Researcher: The target is a DUF3293 domain-containing protein from a Planctomycetota bacterium: MDFHDSSGAAERELLKKAFCATRYEAFGLGYELSLRVDQPHPELDALLLKTSRTDWAFLTAWNPRSIPTDAQQNSKANKELETKLGELRDEEGRPLLILPGRGVGPDPNWPPEESFLVLGISNAQAATLCEHFNQWARLAGTRGASADLVWSRPPDQQPH

The starting design is an 81-residue minibinder: MVEVLETASEYVFLLPTEDGEAYEVYYRDVKDDAELREIAALLAEYQRRYPEAFRRFVRENQRATEEERRELLREVRRALR

The two are predicted to dock like this:
């Protein structure tokens, strides 16, 4: 009997329910975008096509490991994330397109989490950033497909 | 026609190609709307007058720091005098 796996599975299932109930909003480039886990996003697909990008991710550095964190620490972490994103390039050598966004969870008393919708970011780049900022998961995808909930590696399986 | 798109970190100036795609030119520290329009006008004129130099400029801009991007813009101004 493996109670260890049962405990981890229950925690992940609770997190999944919260992430699936979250609305992921982004703004800019003449668009107002709203994304949800496992849903299509025709306006984002149009934006990806217009900008000749294929892959995308929705990233935040707020509230690492989903632990409520004060506003100053969250702001500092997101500034660091934005800086790291600005240093990245896609395979064609272009800067990533970094749009302001927010994650709006189901609890109306929980402040929306400031975030970035990032166009042109690879899965490997996004995974590295999520692990660096101790995020459980991200929303991500490819033009023309539904948005995916992508889990970070457990801490004991990450590099270092 | 130059579209100007604002991201979280910078402005992206989209200049059309003949294929319906766009060149992307990046500037972060733009002072106001008047400067956005000035940069857009300079880029459009540079693309029109010196298309080969403009294509090199685009690639250099995308790889550059903001300080280097501003030096590139000064070179565009000099070329258009």
């Amino acid at each position: 009997m493996d109670f260890h796996d049962s405990s981890g599975a229950a925690e992940r299932e609770l997190l999944k329910k919260a992430f699936c109930a979250t609305r992921y909003e982004a703004f800019g480039l003449g668009y107002e975008l709203s994304l949800r886990v496992d849903q299509p996003h025709p306006e984002l697909d149009a934006l990806l096509l217009k900008t000749s990008r294929t892959d995308w991710a929705f990233l935040t550095a707020w509230n690492p490991r989903s632990i409520p964190t004060d506003a100053q620490q969250n702001s500092k972490a997101n500034k660091e994330l934005e800086t790291k994103l600005g240093e990245l390039r896609d395979e064609e050598g272009r800067p990533l397109l970094i749009l302001p966004g927010r994650g709006v969870g189901p609890d109306p008393n929980w402040p929306p989490e400031e975030s970035f919708l990032v166009l042109g970011i690879s899965n490997a780049q996004a995974a590295t950033l999520c692990e660096h900022f101790n995020q459980w998961a991200r929303l991500a995808g490819t033009r023309g497909a539904s948005a995916d909930l992508v889990w970070s590696r457990p801490p004991d399986q990450q590099p270092h | 026609m130059v579209e100007v798109l604002e991201t979280a970190s910078e402005y992206v100036f989209l200049l059309p190609t003949e294929d319906g795609e766009a060149y992307e030119v990046y500037y972060r520290d733009v002072k106001d709307d008047a400067e956005l329009r000035e940069i857009a006008a300079l880029l459009a004129e540079y693309q029109r007058r010196y298309p080969e130099a403009f294509r090199r400029f685009v690639r250099e801009n995308q790889r550059a720091t903001e300080e280097e991007r501003r030096e590139l813009l000064r070179e565009v101004r000099r070329a258009l005098r």

Where do they meet?

Modeller: The site combines hydrophobic target residues, including Leu29 and the strand from Leu97 to Pro100, with the basic Lys50, Arg53 and Arg94. Binder Leu5 rests against target Leu29, and binder Ala8 shares a backbone hydrogen bond with target Ile98. Binder Glu3 forms a salt bridge with target Lys50, as binder Glu24 does with target Arg53 and Arg94. All structures and binding changes here are computed predictions, not measurements.

Researcher: Each round mutates the parent, the best binder so far. Should Y26L be avoided?

Modeller: Yes, predicted binding drops. Binder Tyr26, on the third strand, hydrogen-bonds to target Arg53 and lies against target Pro95. Leucine's side chain cannot make that bond, which may matter in this pose, but the variant cannot be placed reliably.

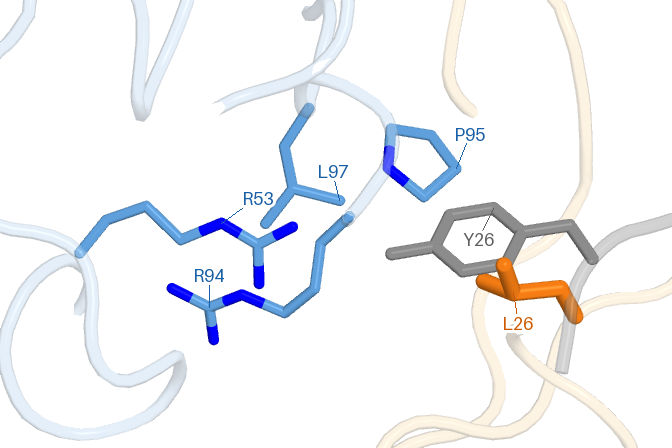
Y26L, with the old side chain gray, the new one orange, and target Arg53, Arg94, Pro95 and Leu97 blue. In every panel, a dashed line is a polar contact in that particular model; only those that persist from model to model count as bonds in the text.

Researcher: Is binding preserved in the E10Q/Y26V variant?

Modeller: No, it is predicted to weaken. Binder Glu10, in a loop, only grazes target Pro95, while valine removes Tyr26's ring and hydroxyl. No dependable pose emerges, and the effects of the two mutations cannot be separated.

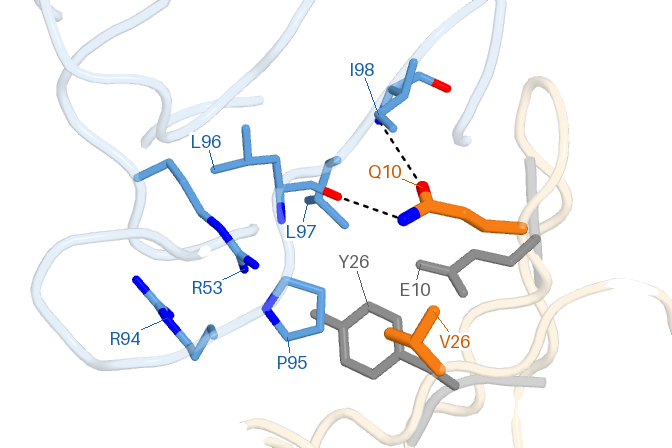
E10Q/Y26V beside target Arg53 and the stretch from Arg94 to Ile98.

Researcher: Would you rate L5F as positive, negative or null for affinity?

Modeller: Null, most likely, in the prediction. Binder Leu5, on the first strand, touches target Leu29, and phenylalanine does the same. The larger hydrophobic group seems to fit without adding anything, so the starting design remains the parent.

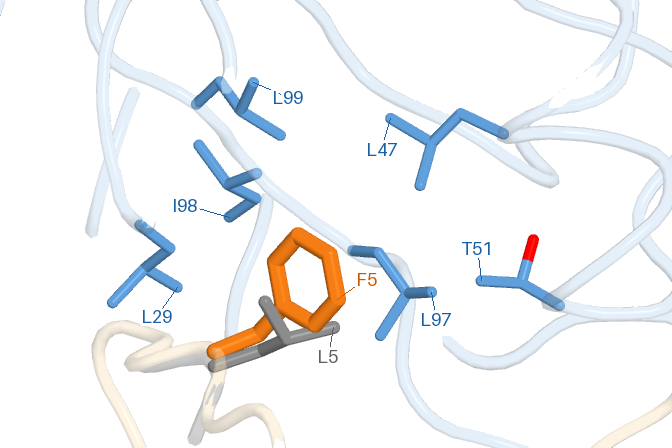
L5F with target Leu29, Leu47, Leu97 and Leu99.

Researcher: How does E3Q/Y26D affect the favourability of binding?

Modeller: It is predicted to go down. Glutamine removes the charge that binder Glu3, on the first strand, offers target Lys50, and aspartate removes the ring lying on target Pro95. Either could contribute, though the variant's placement is too uncertain to tell.

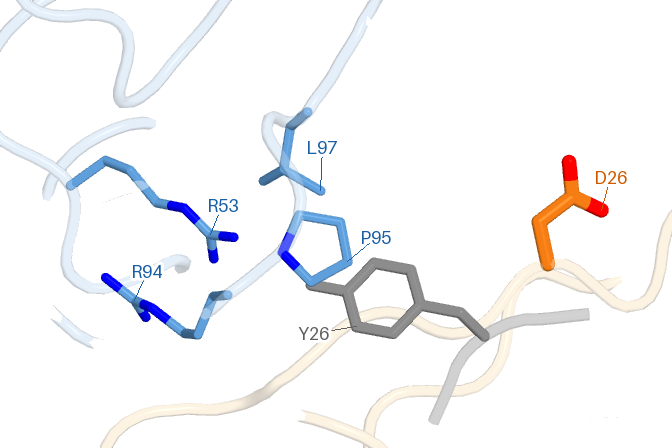
Y26D overlaid on the parent's pose, near target Arg53 and Pro95.

Researcher: Should S9M be avoided?

Modeller: No, it boosts predicted binding. Binder Ser9, in a loop, only brushes target Glu82 and Ile98. Methionine settles against both and reaches target Gly86, although binder Ala8 loses touch with target Phe116. The long, flexible side chain probably covers surface that serine leaves open. This variant becomes the parent.

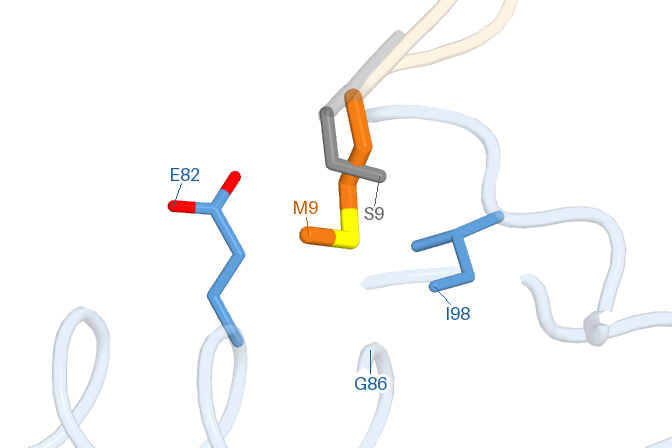
S9M beside target Glu82, Gly86 and Ile98.

Researcher: Is binding preserved with E24P/N61D?

Modeller: No, modelled binding falls sharply, leaving no trustworthy pose. Binder Glu24, on the third strand, pairs with target Arg53 and Arg94; proline removes its charge and may distort the strand. Binder Asn61, on the second helix, has no lasting target contact, so E24P is the likelier cause, though it is not isolated.

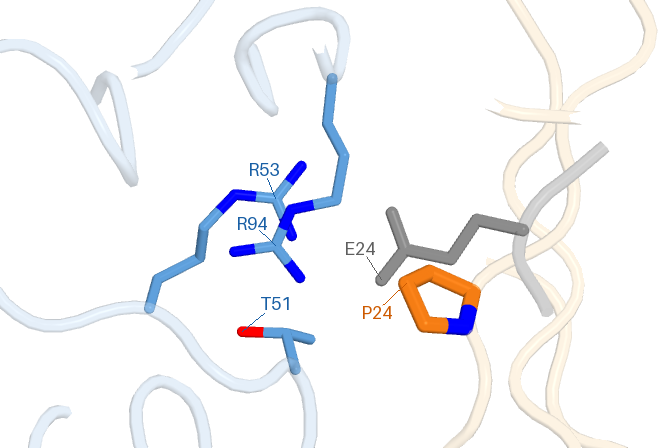
E24P near target Thr51, Arg53 and Arg94.

Researcher: Is Y26Q positive, negative or null for affinity?

Modeller: Strongly negative, by the prediction. Glutamine could in principle hydrogen-bond to target Arg53 as binder Tyr26 does, yet the binder finds no clear placement. A polar group alone apparently cannot replace the ring against target Pro95.

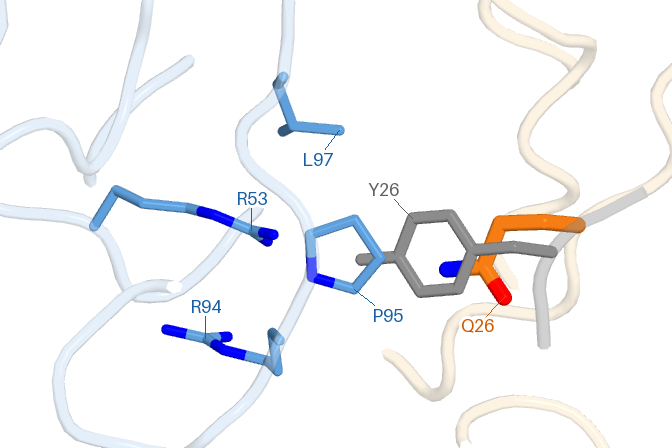
Y26Q with target Arg53, Arg94, Pro95 and Leu97.

Researcher: What does E24D do to the favourability of binding?

Modeller: It goes down in the prediction. Aspartate keeps the salt bridges to target Arg53 and Arg94, but binder Met9 leaves target Gly86, while new packing appears elsewhere, including binder Val12 against target Leu97. These contacts don't clearly explain the decline; perhaps the shorter acid makes the fit less comfortable.

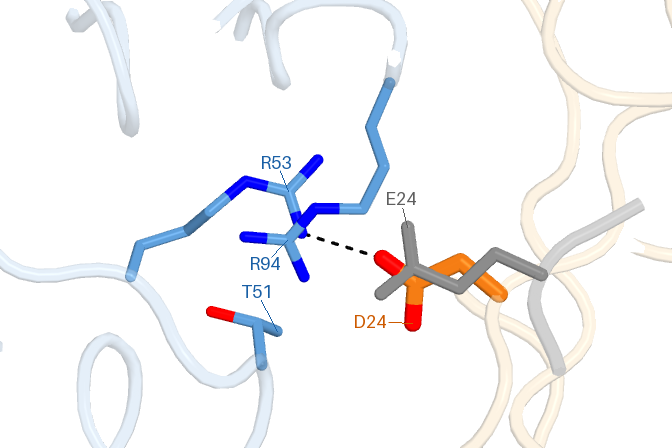
E24D beside target Thr51, Arg53 and Arg94.

Researcher: Should E21R/Y26A be avoided?

Modeller: No, predicted binding improves, and both mutations join S9M in the parent. Binder Glu21, in a loop, has no stable partner, whereas arginine hydrogen-bonds to target Ser52. Alanine gives up Tyr26's contacts, and the binder shifts. Its Glu6 gains a backbone hydrogen bond with target Gly28, and its Leu5 reaches target Leu97. Meanwhile binder Glu24 releases target Arg94, and binder Met9 leaves target Gly86 and Ile98. The new arrangement may make the tyrosine unnecessary, but neither mutation can be credited alone.

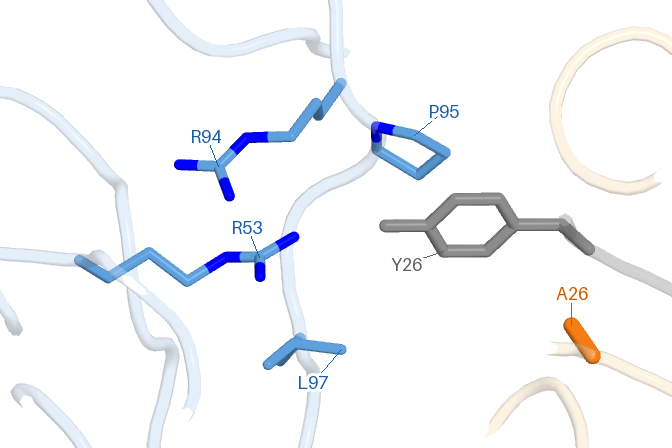
Y26A near target Arg53, Arg94, Pro95 and Leu97.

Researcher: Does the V4E variant preserve binding?

Modeller: No, computed binding is greatly reduced, and the pose becomes uncertain. Binder Val4, on the first strand, only skims target Gly28 and Leu29, so lost contact explains little. Valine favours strands, and glutamate may unsettle this one or put charge where it is poorly tolerated.

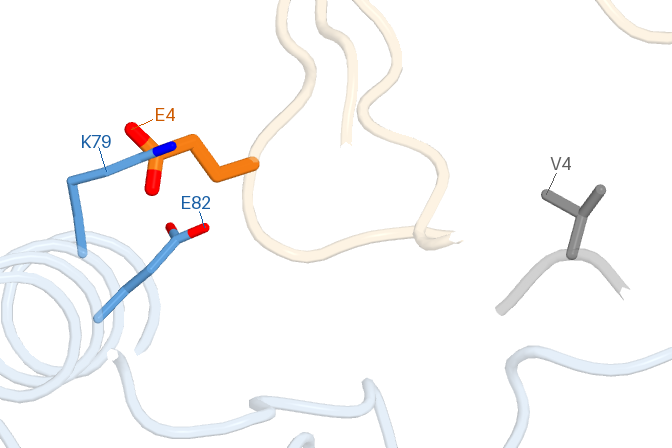
V4E overlaid on the parent's pose, with target Lys79 and Glu82.

Researcher: How would you rate E24K for affinity?

Modeller: Very negative, as modelled. Binder Glu24 pairs with target Arg53, but the lysine pairs with target Asp148 in a different pose altogether. Reversing the charge probably turns attraction to the basic patch into repulsion.

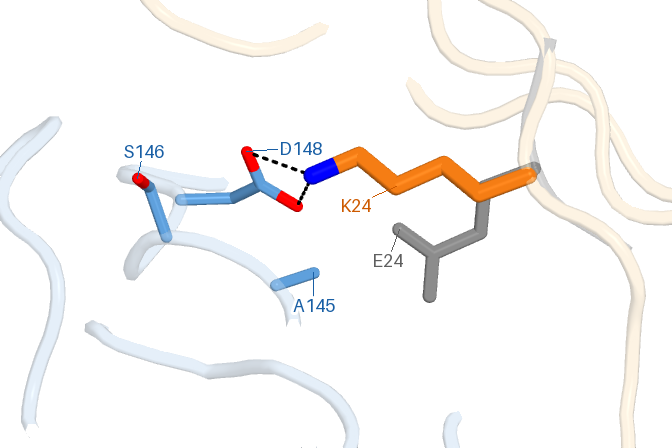
E24K with target Ala145, Ser146 and Asp148.

Researcher: How is the favourability of binding affected by L5E/A22V?

Modeller: It is predicted to fall steeply, with no reliable pose. Binder Leu5 nestles among target Leu29, Leu97 and Leu99, an unwelcoming place for a charge. Binder Ala22, in a loop, lies against target Lys50 and shares a backbone hydrogen bond with it, which valine might crowd. Either mutation could be responsible.

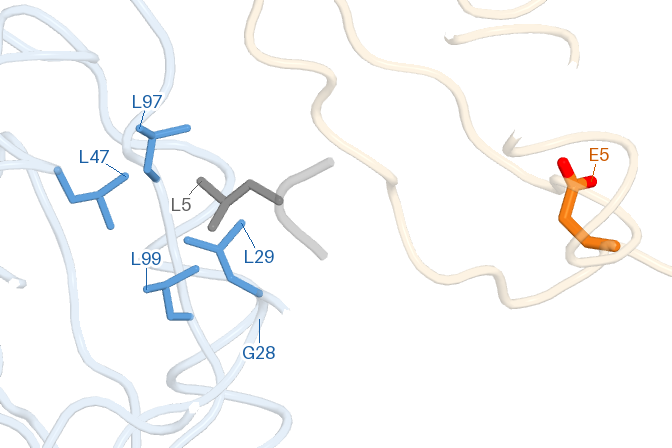
L5E overlaid on the parent's pose, near target Leu29, Leu47, Leu97 and Leu99.

Researcher: Should E6D/L14M be avoided?

Modeller: Not necessarily; it is predicted to be neutral, and the parent stays. On the binder's first strand, aspartate trades Glu6's backbone bond with target Gly28 for hydrogen bonds to target Leu29 and Tyr31. On the second, Leu14 touches target Thr51, while methionine touches target Lys50. Binder Leu5 also slips from target Leu29 and Leu97 onto Gly30, so gains and losses may cancel.

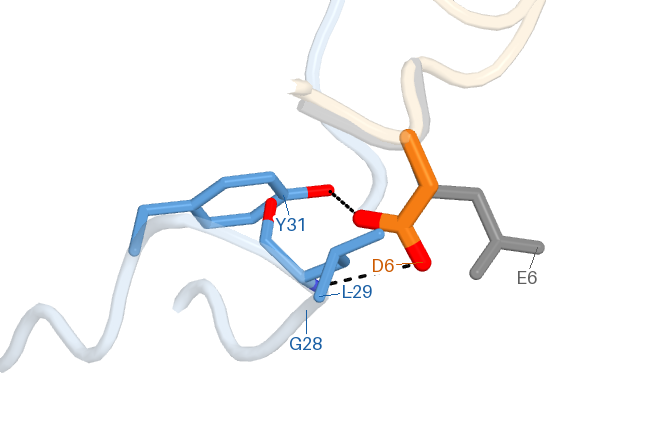
E6D beside target Gly28, Leu29 and Tyr31.

Researcher: Is binding preserved with L14K?

Modeller: No, it is expected to be much weaker. Binder Leu14's packing against target Thr51 disappears, and the lysine scarcely reaches target Lys50. The binder shifts, losing its Glu3 salt bridge to that lysine and its Glu6 backbone bond to target Gly28. Repulsion between the lysines is a plausible cause.

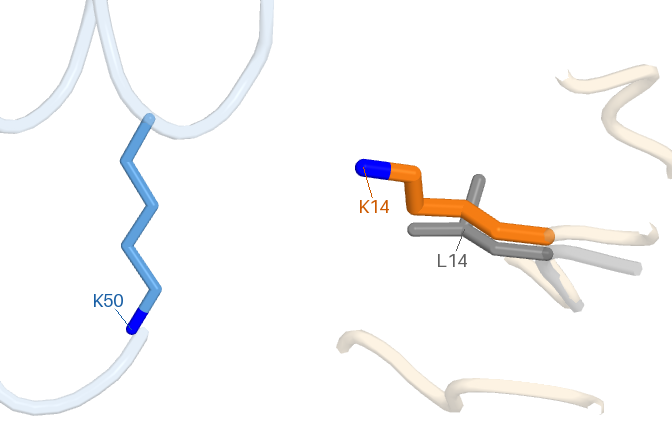
L14K with target Lys50.

Researcher: Would you call E3K/V4P positive, negative or null?

Modeller: Heavily negative for predicted affinity. Lysine replaces binder Glu3's attraction to target Lys50 with a like charge, and proline at binder position 4 removes a backbone NH from the strand. Both look disruptive, but they come together and yield no credible pose to inspect.

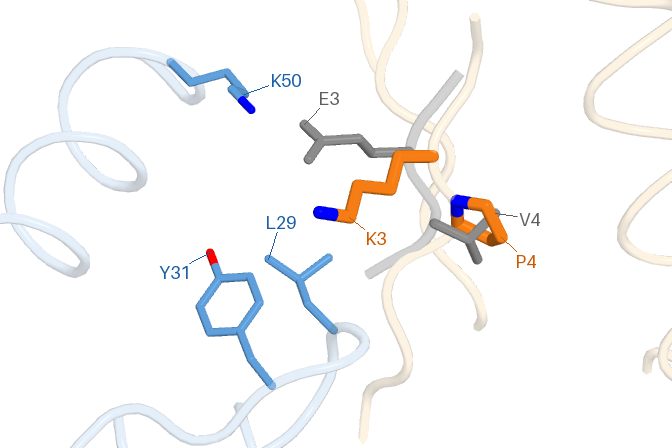
E3K/V4P overlaid on the parent's pose, near target Leu29, Tyr31 and Lys50.

Researcher: What happens to the favourability of binding with A8P?

Modeller: It drops a long way in the prediction. Binder Ala8, in a loop, tucks against target Glu82, Ile98 and Phe116 and bonds to the Ile98 backbone. Proline loses that bond, perhaps because it has no amide hydrogen, and sits against target Glu82 and Gly86. The pose moves, parting binder Glu6 from target Gly28, and a new salt bridge from binder Glu10 to target Arg89 evidently fails to compensate.

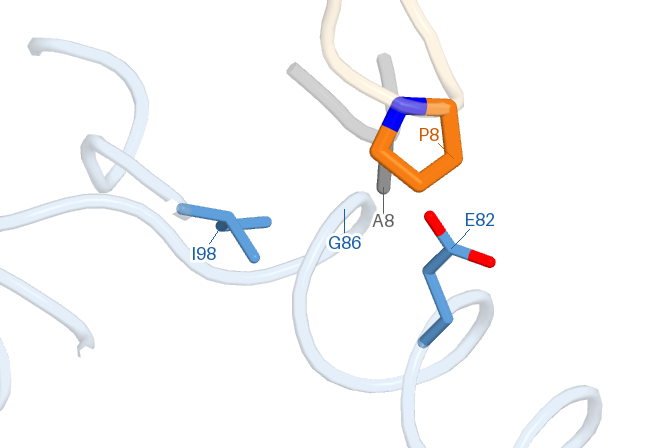
A8P beside target Glu82, Gly86 and Ile98.

Researcher: Should R21I be avoided?

Modeller: No, it raises predicted binding and is carried forward. Binder Arg21's hydrogen bond to target Ser52 gives way to isoleucine packing on that serine, so the bond appears dispensable. Binder Val4 now meets target Leu29, binder Met9 regains target Ile98, and the backbone of binder Glu6 bonds to target Tyr31 while releasing Gly28. Binder Leu5 loses target Leu29 and Leu97. The gain may reflect this wider adjustment as much as the local packing.

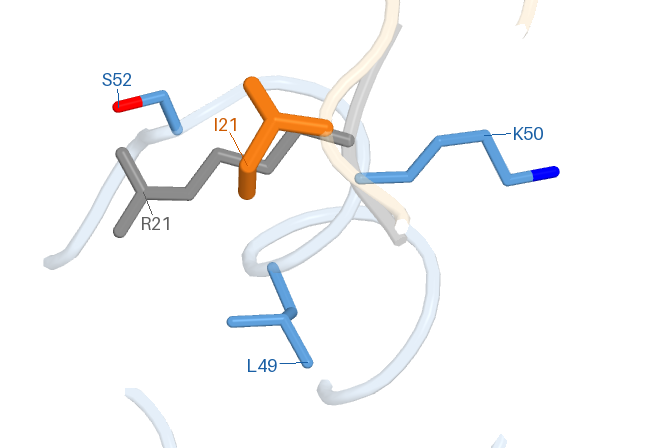
R21I near target Leu49, Lys50 and Ser52.

Researcher: Which design is best overall?

Modeller: The one carrying S9M/E21I/Y26A relative to the start. Its predicted binding is far better, and its interface is modelled with confidence. Its sequence is: MVEVLETAMEYVFLLPTEDGIAYEVAYRDVKDDAELREIAALLAEYQRRYPEAFRRFVRENQRATEEERRELLREVRRALR

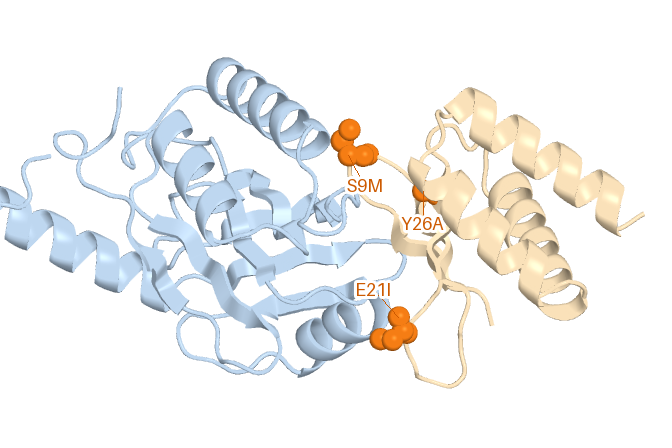
The final complex, with the target pale blue, the binder pale orange and the S9M/E21I/Y26A side chains as orange spheres.

Researcher: What does this target want from a binder?

Modeller: The predictions favour close backbone contact supported by nonpolar packing. Binder Glu6, Ala8 and Ala22 make backbone hydrogen bonds with target Leu29, Ile98 and Lys50, respectively. Around them, the binder does well with valine at 4, leucine or phenylalanine at 5, methionine at 9, a hydrophobic residue at 14 and isoleucine at 21. Acids suit the basic patch, with binder Glu3 facing target Lys50 and binder Glu24 facing target Arg53, where glutamate is preferred to aspartate.

On the binder, the predictions disfavour lysine at 14 or 24, glutamate at 4 and proline at 8. Charge at 5, lysine at 3 and prolines in the strands also look risky, though that evidence comes from paired mutations. Binder position 26 seems to depend on context: replacing its tyrosine lowers predicted binding in every case except alanine alongside E21R, where the pose shifts.